Student: What is the target, and how does the starting design, an 88-residue minibinder, sit on it?

Target: MKFKQLFAWSALLLATPLFAQVEIVQGMVREMPPGVPNTAAYMTLINHGEDTALVGASCDLAGKTEIHTMLTENGMMKMRRIEKVALPKEKEVKLQQGGDHLMLLAIHHTPKAGQQVTCQLSFENGSRQQVQLPVVAMKAHGTHHNH

Starting binder: SPEIRRALRTLSRQLKGIDEFFKEDDDEVILEGMFFLPPIVDDQKELAEELKKYLRRTKRILSKKIKDPEIRKKVISALDNQISILEQ

In silico complex, binder last:
Amino acid sequence: MKFKQLFAWSALLLATPLFAQVEIVQGMVREMPPGVPNTAAYMTLINHGEDTALVGASCDLAGKTEIHTMLTENGMMKMRRIEKVALPKEKEVKLQQGGDHLMLLAIHHTPKAGQQVTCQLSFENGSRQQVQLPVVAMKAHGTHHNH
Amino acid sequence: SPEIRRALRTLSRQLKGIDEFFKEDDDEVILEGMFFLPPIVDDQKELAEELKKYLRRTKRILSKKIKDPEIRKKVISALDNQISILEQ
């Protein structure tokens, strides 16, 4: 009986590794009208491991995914592709409209609310993490803002 | 050219999709639409002229529609910048 218990406990310990070093909160893909070849993904990332960075993503909806940021140049807003988003240990990092975000390019089909998009996030430390993101409806008329 | 006609149809469909952002009553949704405008195409005269025509019309519409003065300023400035690049 002694040898069976030892092997059973060892197997359970090996079967439950902590892989989610980066927690993804409130992730979504923007629903898009037909004809528009791109969309965006937004999320909050909390890195529970050592300092790292988000360096890439691949989403099954898109032919290519880029990390973009918002810049102000000569008094004008413009988006620029960037190579990484820093993820300091235990800091909340937001990818959001009007800031850093994922741009999903050359989408394979029009994203409709209620669909799921699978993305593979790549980190500077060489790790990868899969996330399922719901497609969220375009903003409803006046429900979230007083207009 | 058949290639240019196909590209113009593709541009037209994309711009029609982006117009859905500009039909909304929420100024933040209108601003979001600016980020999905097609890239500037300066090496294809027919596409550049068609995009310029669309941007000028869109500027006229949105200058009257957008209620928030800070958002209106951002949107009009973005459209003016794109038109200016296409006029070079």

Tutor: The target is a copper(I)-binding protein from Ferrimonas. Every structure and outcome here is computed, with no laboratory measurement behind it.

From the binder's helix 2, F36 nestles among target M32, N38, T39, A40 and M103, F35 meets target M70, and V29 touches target K139. E32 forms a salt bridge with target R30. In helix 1, F21 lies against target M32, P33 and M138, while Q14 and E20 meet target P37 and P33. In helix 4, K74 and N81 rest on target M77 and M76. Residues not marked as the target's are the binder's, and each variant is built on and compared with the current lead, initially this design.

Student: Would you classify the I18L, D26E, E28T variant as affinity-enhancing, affinity-reducing or neutral?

Tutor: Strongly affinity-reducing, by prediction. Originally, I18 in helix 1 grazes target V36, loop residue D26 grazes target K139 and H147, and E28 in helix 2 grazes target Q97. The variant cannot be placed reliably, and no single edit can be blamed.

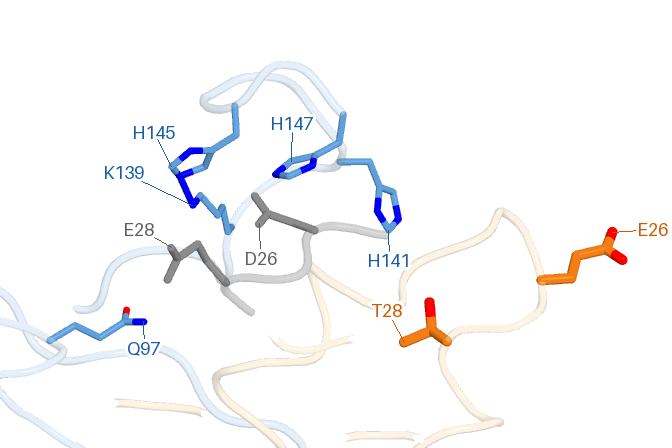
D26E and E28T overlaid on the earlier pose near target Q97, K139 and H147, with old side chains gray, new ones orange and target residues blue. Each close-up shows one of several predicted models, with close polar atoms joined by dashes; the text follows the consensus of the predictions, so the two can differ.

Student: Tighter or looser binding after G17P?

Tutor: Much looser, as modelled. G17 in helix 1 skims target P33, P34 and V36. Proline presses on target P33 and V36, but Q14 loses target P37 and F21 loses target P33. Proline lacks a backbone amide hydrogen and may distort the helix, outweighing contacts gained elsewhere.

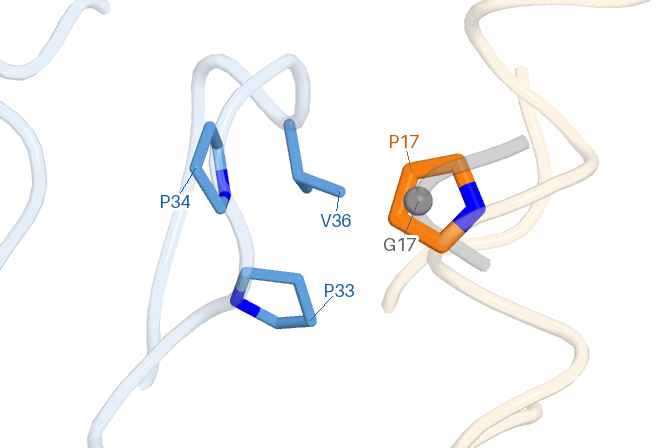
G17P beside target P33, P34 and V36.

Student: Does E24S reduce the binder's affinity for the target?

Tutor: No, it raises predicted affinity, and this becomes the current lead. Loop residue E24 brushes target H141, whereas serine has no lasting contact. Elsewhere, E32 and F35 gain target Y42 and E20 gains target M138, although F21 loses target P33 and F36 loses target N38. The benefit may come indirectly, from a small change in seating.

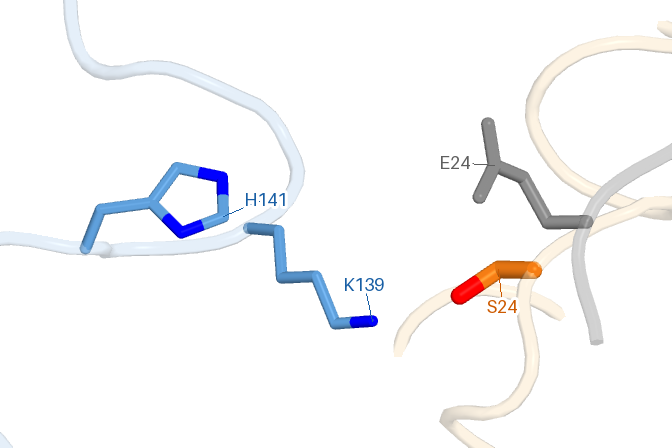
E24S with target K139 and H141.

Student: How would you classify L31K, F36H and A78S together?

Tutor: As sharply reducing predicted affinity. In helix 2, L31 rests on target G98, while lysine only brushes target Q97. Histidine at 36 keeps target M32 and T39 but loses target A40 and M103. Serine at 78, in helix 4, gives up a faint touch on target M77. Lost nonpolar packing is a plausible cause, though the edits cannot be separated.

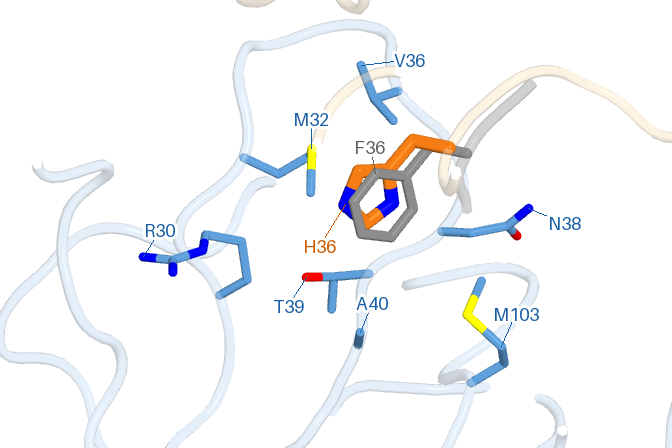
F36H among target M32, T39, A40 and M103.

Student: Is binding tighter or looser with E32D, S77E and A78M?

Tutor: Far looser in the prediction. The shorter aspartate keeps the salt bridge to target R30 and hydrogen-bonds to target Q97, but loses E32's packing and hydrogen bond with target Y42. S77 in helix 4 hydrogen-bonds to the backbone of target G75 and M77, which glutamate does not. Methionine at 78, like alanine, merely grazes target M77. The lost hydrogen bonds may matter, but no edit is isolated.

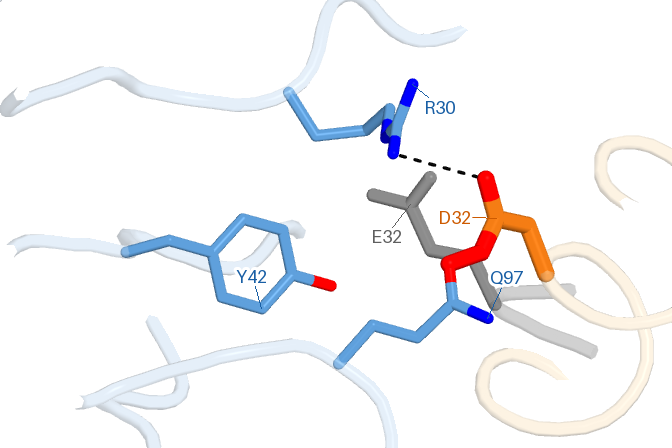
E32D with target R30, Y42 and Q97.

Student: Does K74Q lower affinity?

Tutor: No, predicted affinity stays about level, so the current lead stands. Both side chains lie against target M77, suggesting that this contact needs no positive charge.

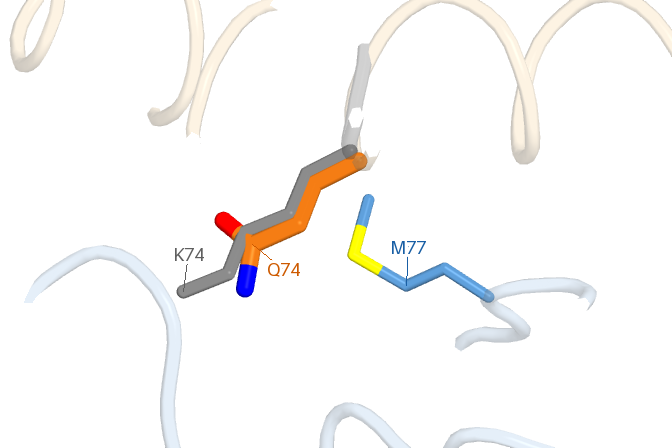
K74Q beside target M77.

Student: Is A78F enhancing, reducing or neutral?

Tutor: Affinity-enhancing, as computed, and it joins E24S in the current lead. Alanine scarcely reaches target M77, whereas phenylalanine contacts target M70, M77, K78 and M79. Flexible methionines mould well around aromatic rings, so the ring probably fills a nonpolar patch left vacant by alanine. E32 also gains a hydrogen bond to target Q97, while E20 loses target M138.

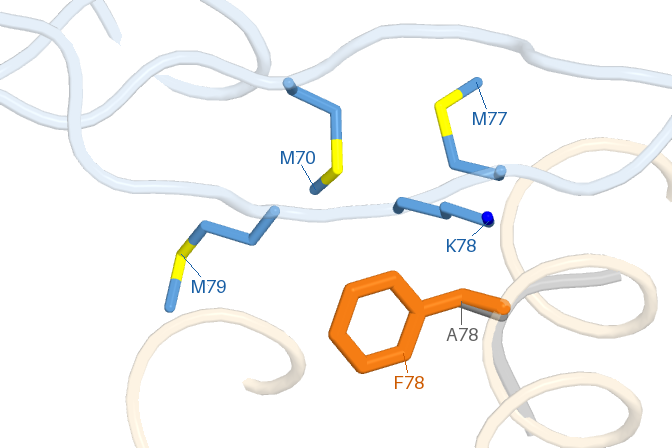
A78F with target M70, M77, K78 and M79.

Student: Tighter or looser after P38N?

Tutor: Neither, really, by prediction, and it is not kept. P38 in helix 2 has no stable contact, while asparagine reaches target M79. Neighbouring P39 gains target N38 and L105, and I40 gains target P37, but E32's hydrogen bond to target Q97 goes. Extra contacts need not bring a benefit.

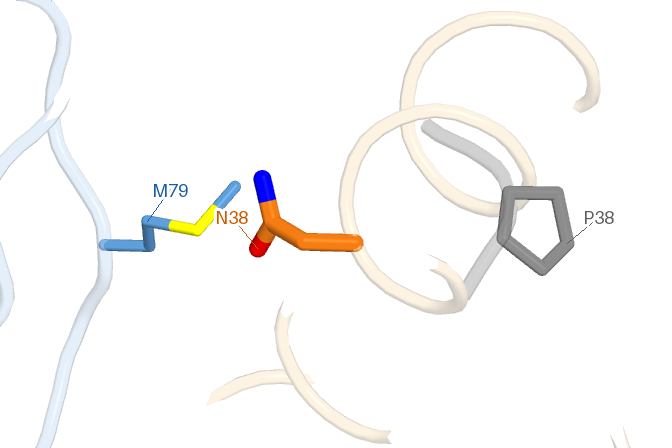
P38N near target M79, with the old binder overlaid on the new pose.

Student: Does combining P38N, N81D and Q88E reduce affinity?

Tutor: No, expected affinity hardly moves, and the current lead stays. Asparagine again meets target M79. Aspartate at 81 keeps the packing on target M76 and K78 and adds a salt bridge to that lysine, while terminal residue 88 makes no lasting contact either way. The cost of shedding water may offset the new charge pairing.

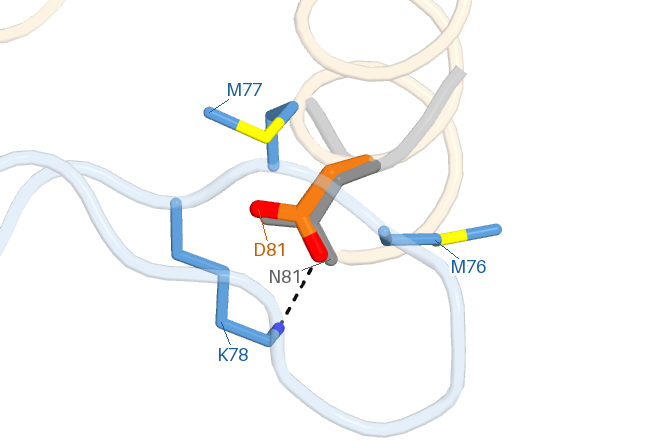
N81D with target M76, M77 and K78.

Student: Which class fits E20W, D26R and F78M?

Tutor: Strongly affinity-reducing in the prediction. In the current lead, E20 meets target P33, D26 grazes target K139, and F78 occupies the methionine patch. The variant has no trustworthy pose. Removing the ring may hurt, but so might the bulky tryptophan or the reversed charge near a target lysine.

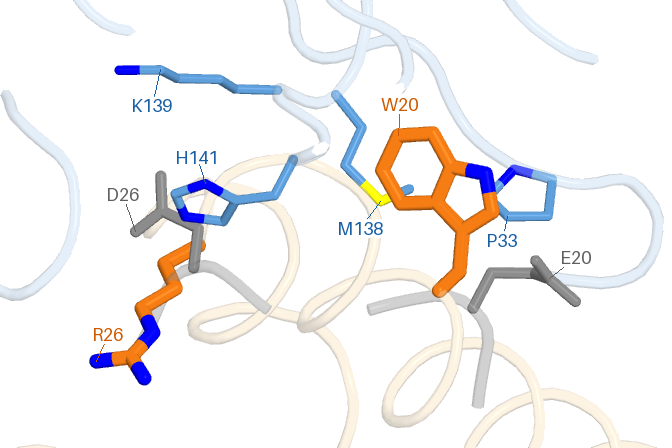
E20W and D26R overlaid on the earlier pose near target P33, M138, K139 and H141.

Student: Does E20K make binding tighter or looser?

Tutor: Neither, as modelled, so it is not adopted. Lysine rests on target P33 as glutamate does. That contact probably uses the side chain's carbon stem, whatever the charge at its tip.

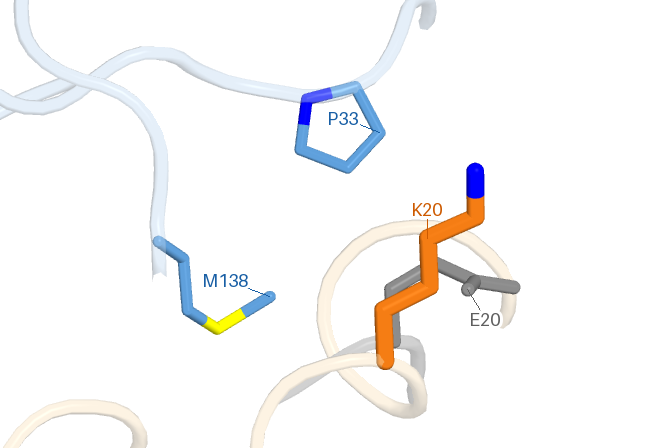
E20K with target P33 and M138.

Student: Does F36P reduce affinity?

Tutor: Yes, predicted affinity falls steeply. F36 sits among target M32, T39, A40 and M103, and with proline no dependable pose emerges. Proline probably leaves that largely nonpolar pocket unfilled and may also bend helix 2.

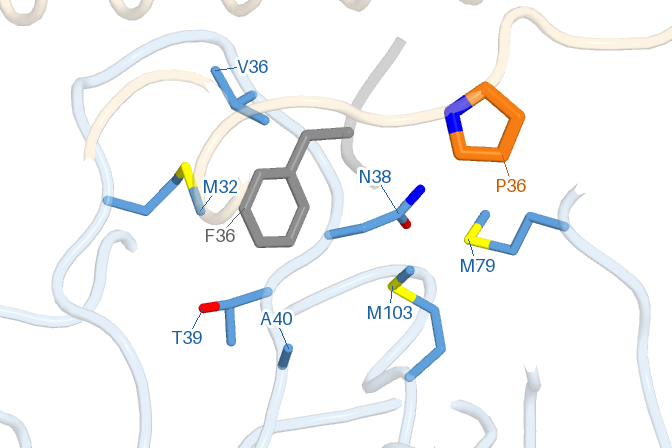
F36P overlaid on the earlier pose among target M32, T39, A40 and M103.

Student: How would you classify Q88E alone?

Tutor: Neutral by prediction, and it is left behind. Neither glutamine nor glutamate at the chain's end holds a target contact, so the added charge has no evident partner.

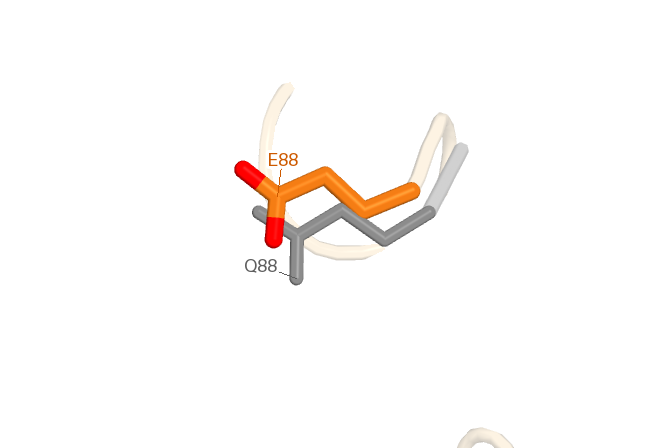
Q88E, with no target residue near enough to draw.

Student: Tighter or looser with Q44F, E46S and K74Q?

Tutor: Tighter, as computed, and all three enter the current lead. Position 44 in helix 2 and loop position 46 have no persistent target contact before or after, and residue 74 stays on target M77. Elsewhere, E28 gains a backbone hydrogen bond with target Q97, P38 meets target M79 and P39 meets target L105. F35 loses target Y42 and M79, and E32 its hydrogen bond to target Q97. Helix 2 seems to settle differently. K74Q alone is neutral on an earlier lead, which doesn't tell us which edit matters here.

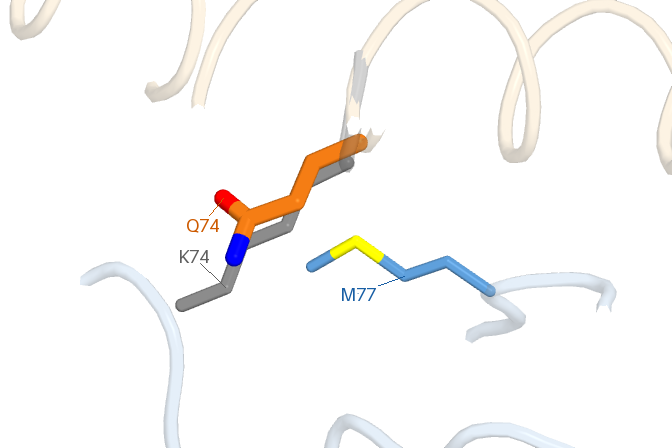
K74Q next to target M77.

Student: On this lead, does P38N reduce affinity?

Tutor: Yes, greatly, according to the prediction. Proline now touches target M79 already, so asparagine there adds no new partner. Meanwhile P39 loses target L105, E32 its packing on target Y42, and V29 its contact with target M138. An edit that is neutral in one background can be costly in another, perhaps because this seating depends on proline's rigidity.

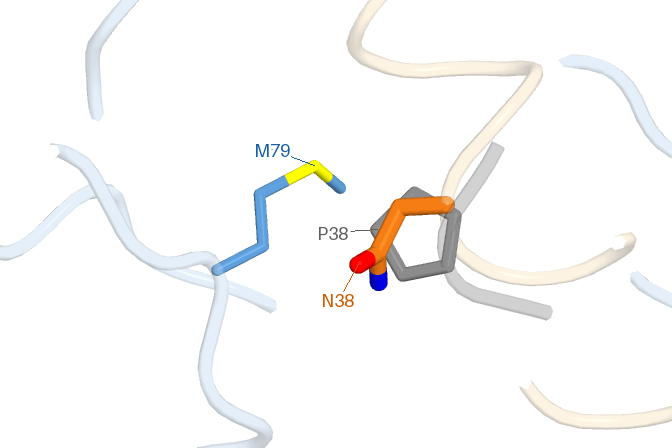
P38N beside target M79.

Student: Enhancing, reducing or neutral for E20K, P38N and N81D?

Tutor: Heavily reducing for modelled affinity. The original residues touch target P33, M79 and M76 respectively, and the variant has no reliable placement. P38N alone is damaging on this lead, so it could suffice to explain the drop.

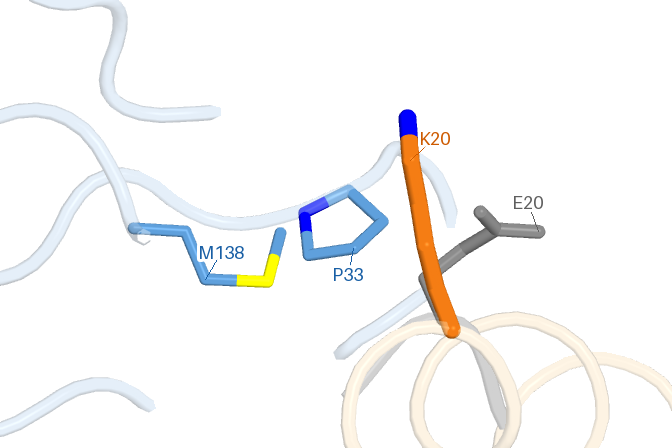
E20K near target P33 and M138.

Student: Is binding tighter or looser after A48P?

Tutor: Neither, by prediction, so the current lead holds. Position 48 in helix 3 has no steady partner on the target with either residue, although R13 picks up target G35. Proline's cost evidently depends on where it sits.

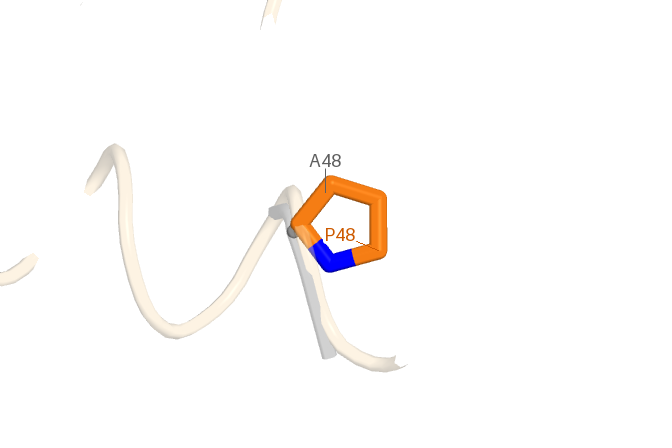
A48P, with no target residue within drawing range.

Student: Does F36Y weaken affinity?

Tutor: Yes, a large loss is predicted. Phenylalanine here contacts target R30, M32, T39, A40 and M103, while the tyrosine variant finds no convincing pose. Tyrosine adds only a hydroxyl, so the pocket may lack either room or a hydrogen-bond partner for it.

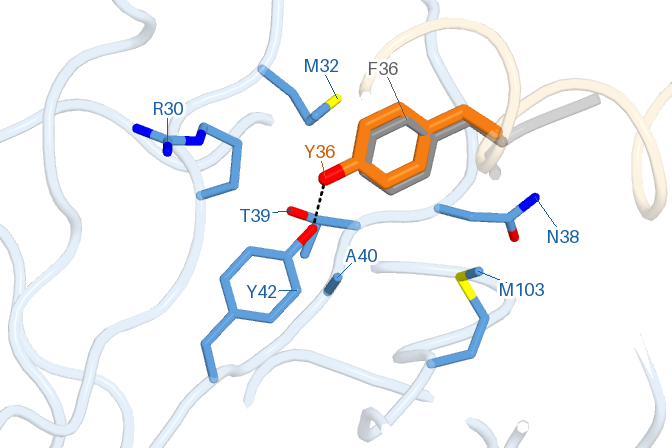
F36Y overlaid on the site formed by target R30, M32, T39, A40 and M103.

Student: Which class does L8K fall into?

Tutor: Affinity-reducing, as computed, and it is not kept. Neither residue at this helix 1 position holds a target contact. Yet E28 loses its backbone hydrogen bond with target Q97, and P38 and P39 lose target M79 and L105, while F35 gains target Y42, M79 and H101. Lysine may disturb the binder's own packing, though the contacts do not establish that.

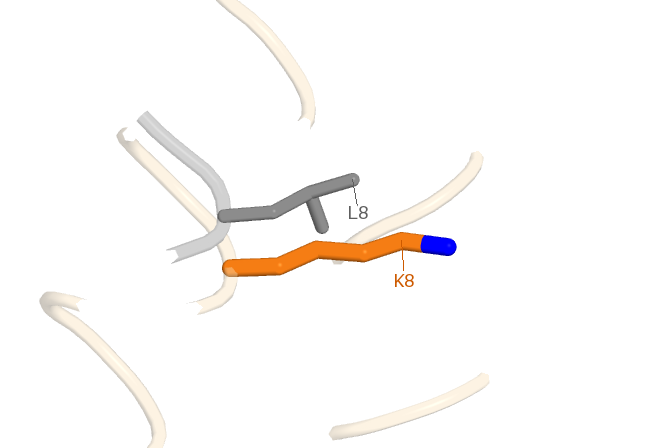
L8K, with no target residue close enough to show.

Student: Which design is best overall?

Tutor: The one carrying E24S, Q44F, E46S, K74Q and A78F. It is predicted to bind far better than the start, with a confidently modelled interface.

Final binder: SPEIRRALRTLSRQLKGIDEFFKSDDDEVILEGMFFLPPIVDDFKSLAEELKKYLRRTKRILSKKIKDPEIRKQVISFLDNQISILEQ

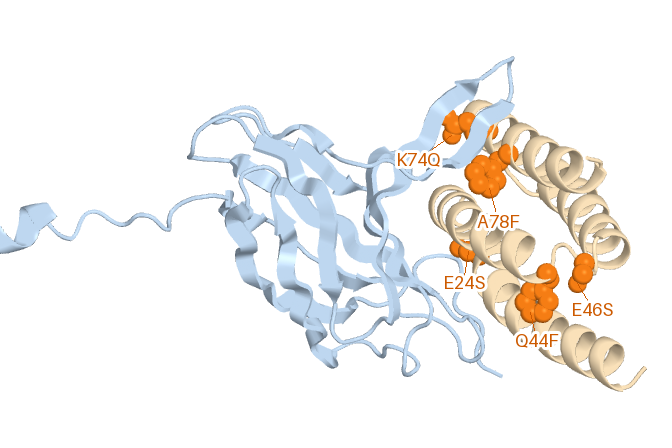
The whole final complex, with the target pale blue, the binder pale orange and side chains that differ from the start as orange spheres.

Student: What does this target want from a binder?

Tutor: The predictions favor aromatic rings on its methionine-rich surfaces: F36 against target M32, A40 and M103, F78 against target M70, M77 and M79, and F21 and F35 alongside, though those last two are never varied. They also favor keeping glutamate at 32, long enough to reach both target R30 and Y42, and a small hydrogen-bonding serine at 77 for the backbone of target G75 and M77, with the caveat that this evidence comes from combined edits. In the final seating, P38 and P39 cover target M79 and L105. Positions 20, 74 and 88 appear tolerant of charge changes.

The predictions argue against proline at 17 or 36, tyrosine and possibly histidine at 36, lysine at 8, and asparagine at 38 once proline there meets the target. Even positions with little or no target contact deserve care, since they seem to influence how the rest of the binder sits.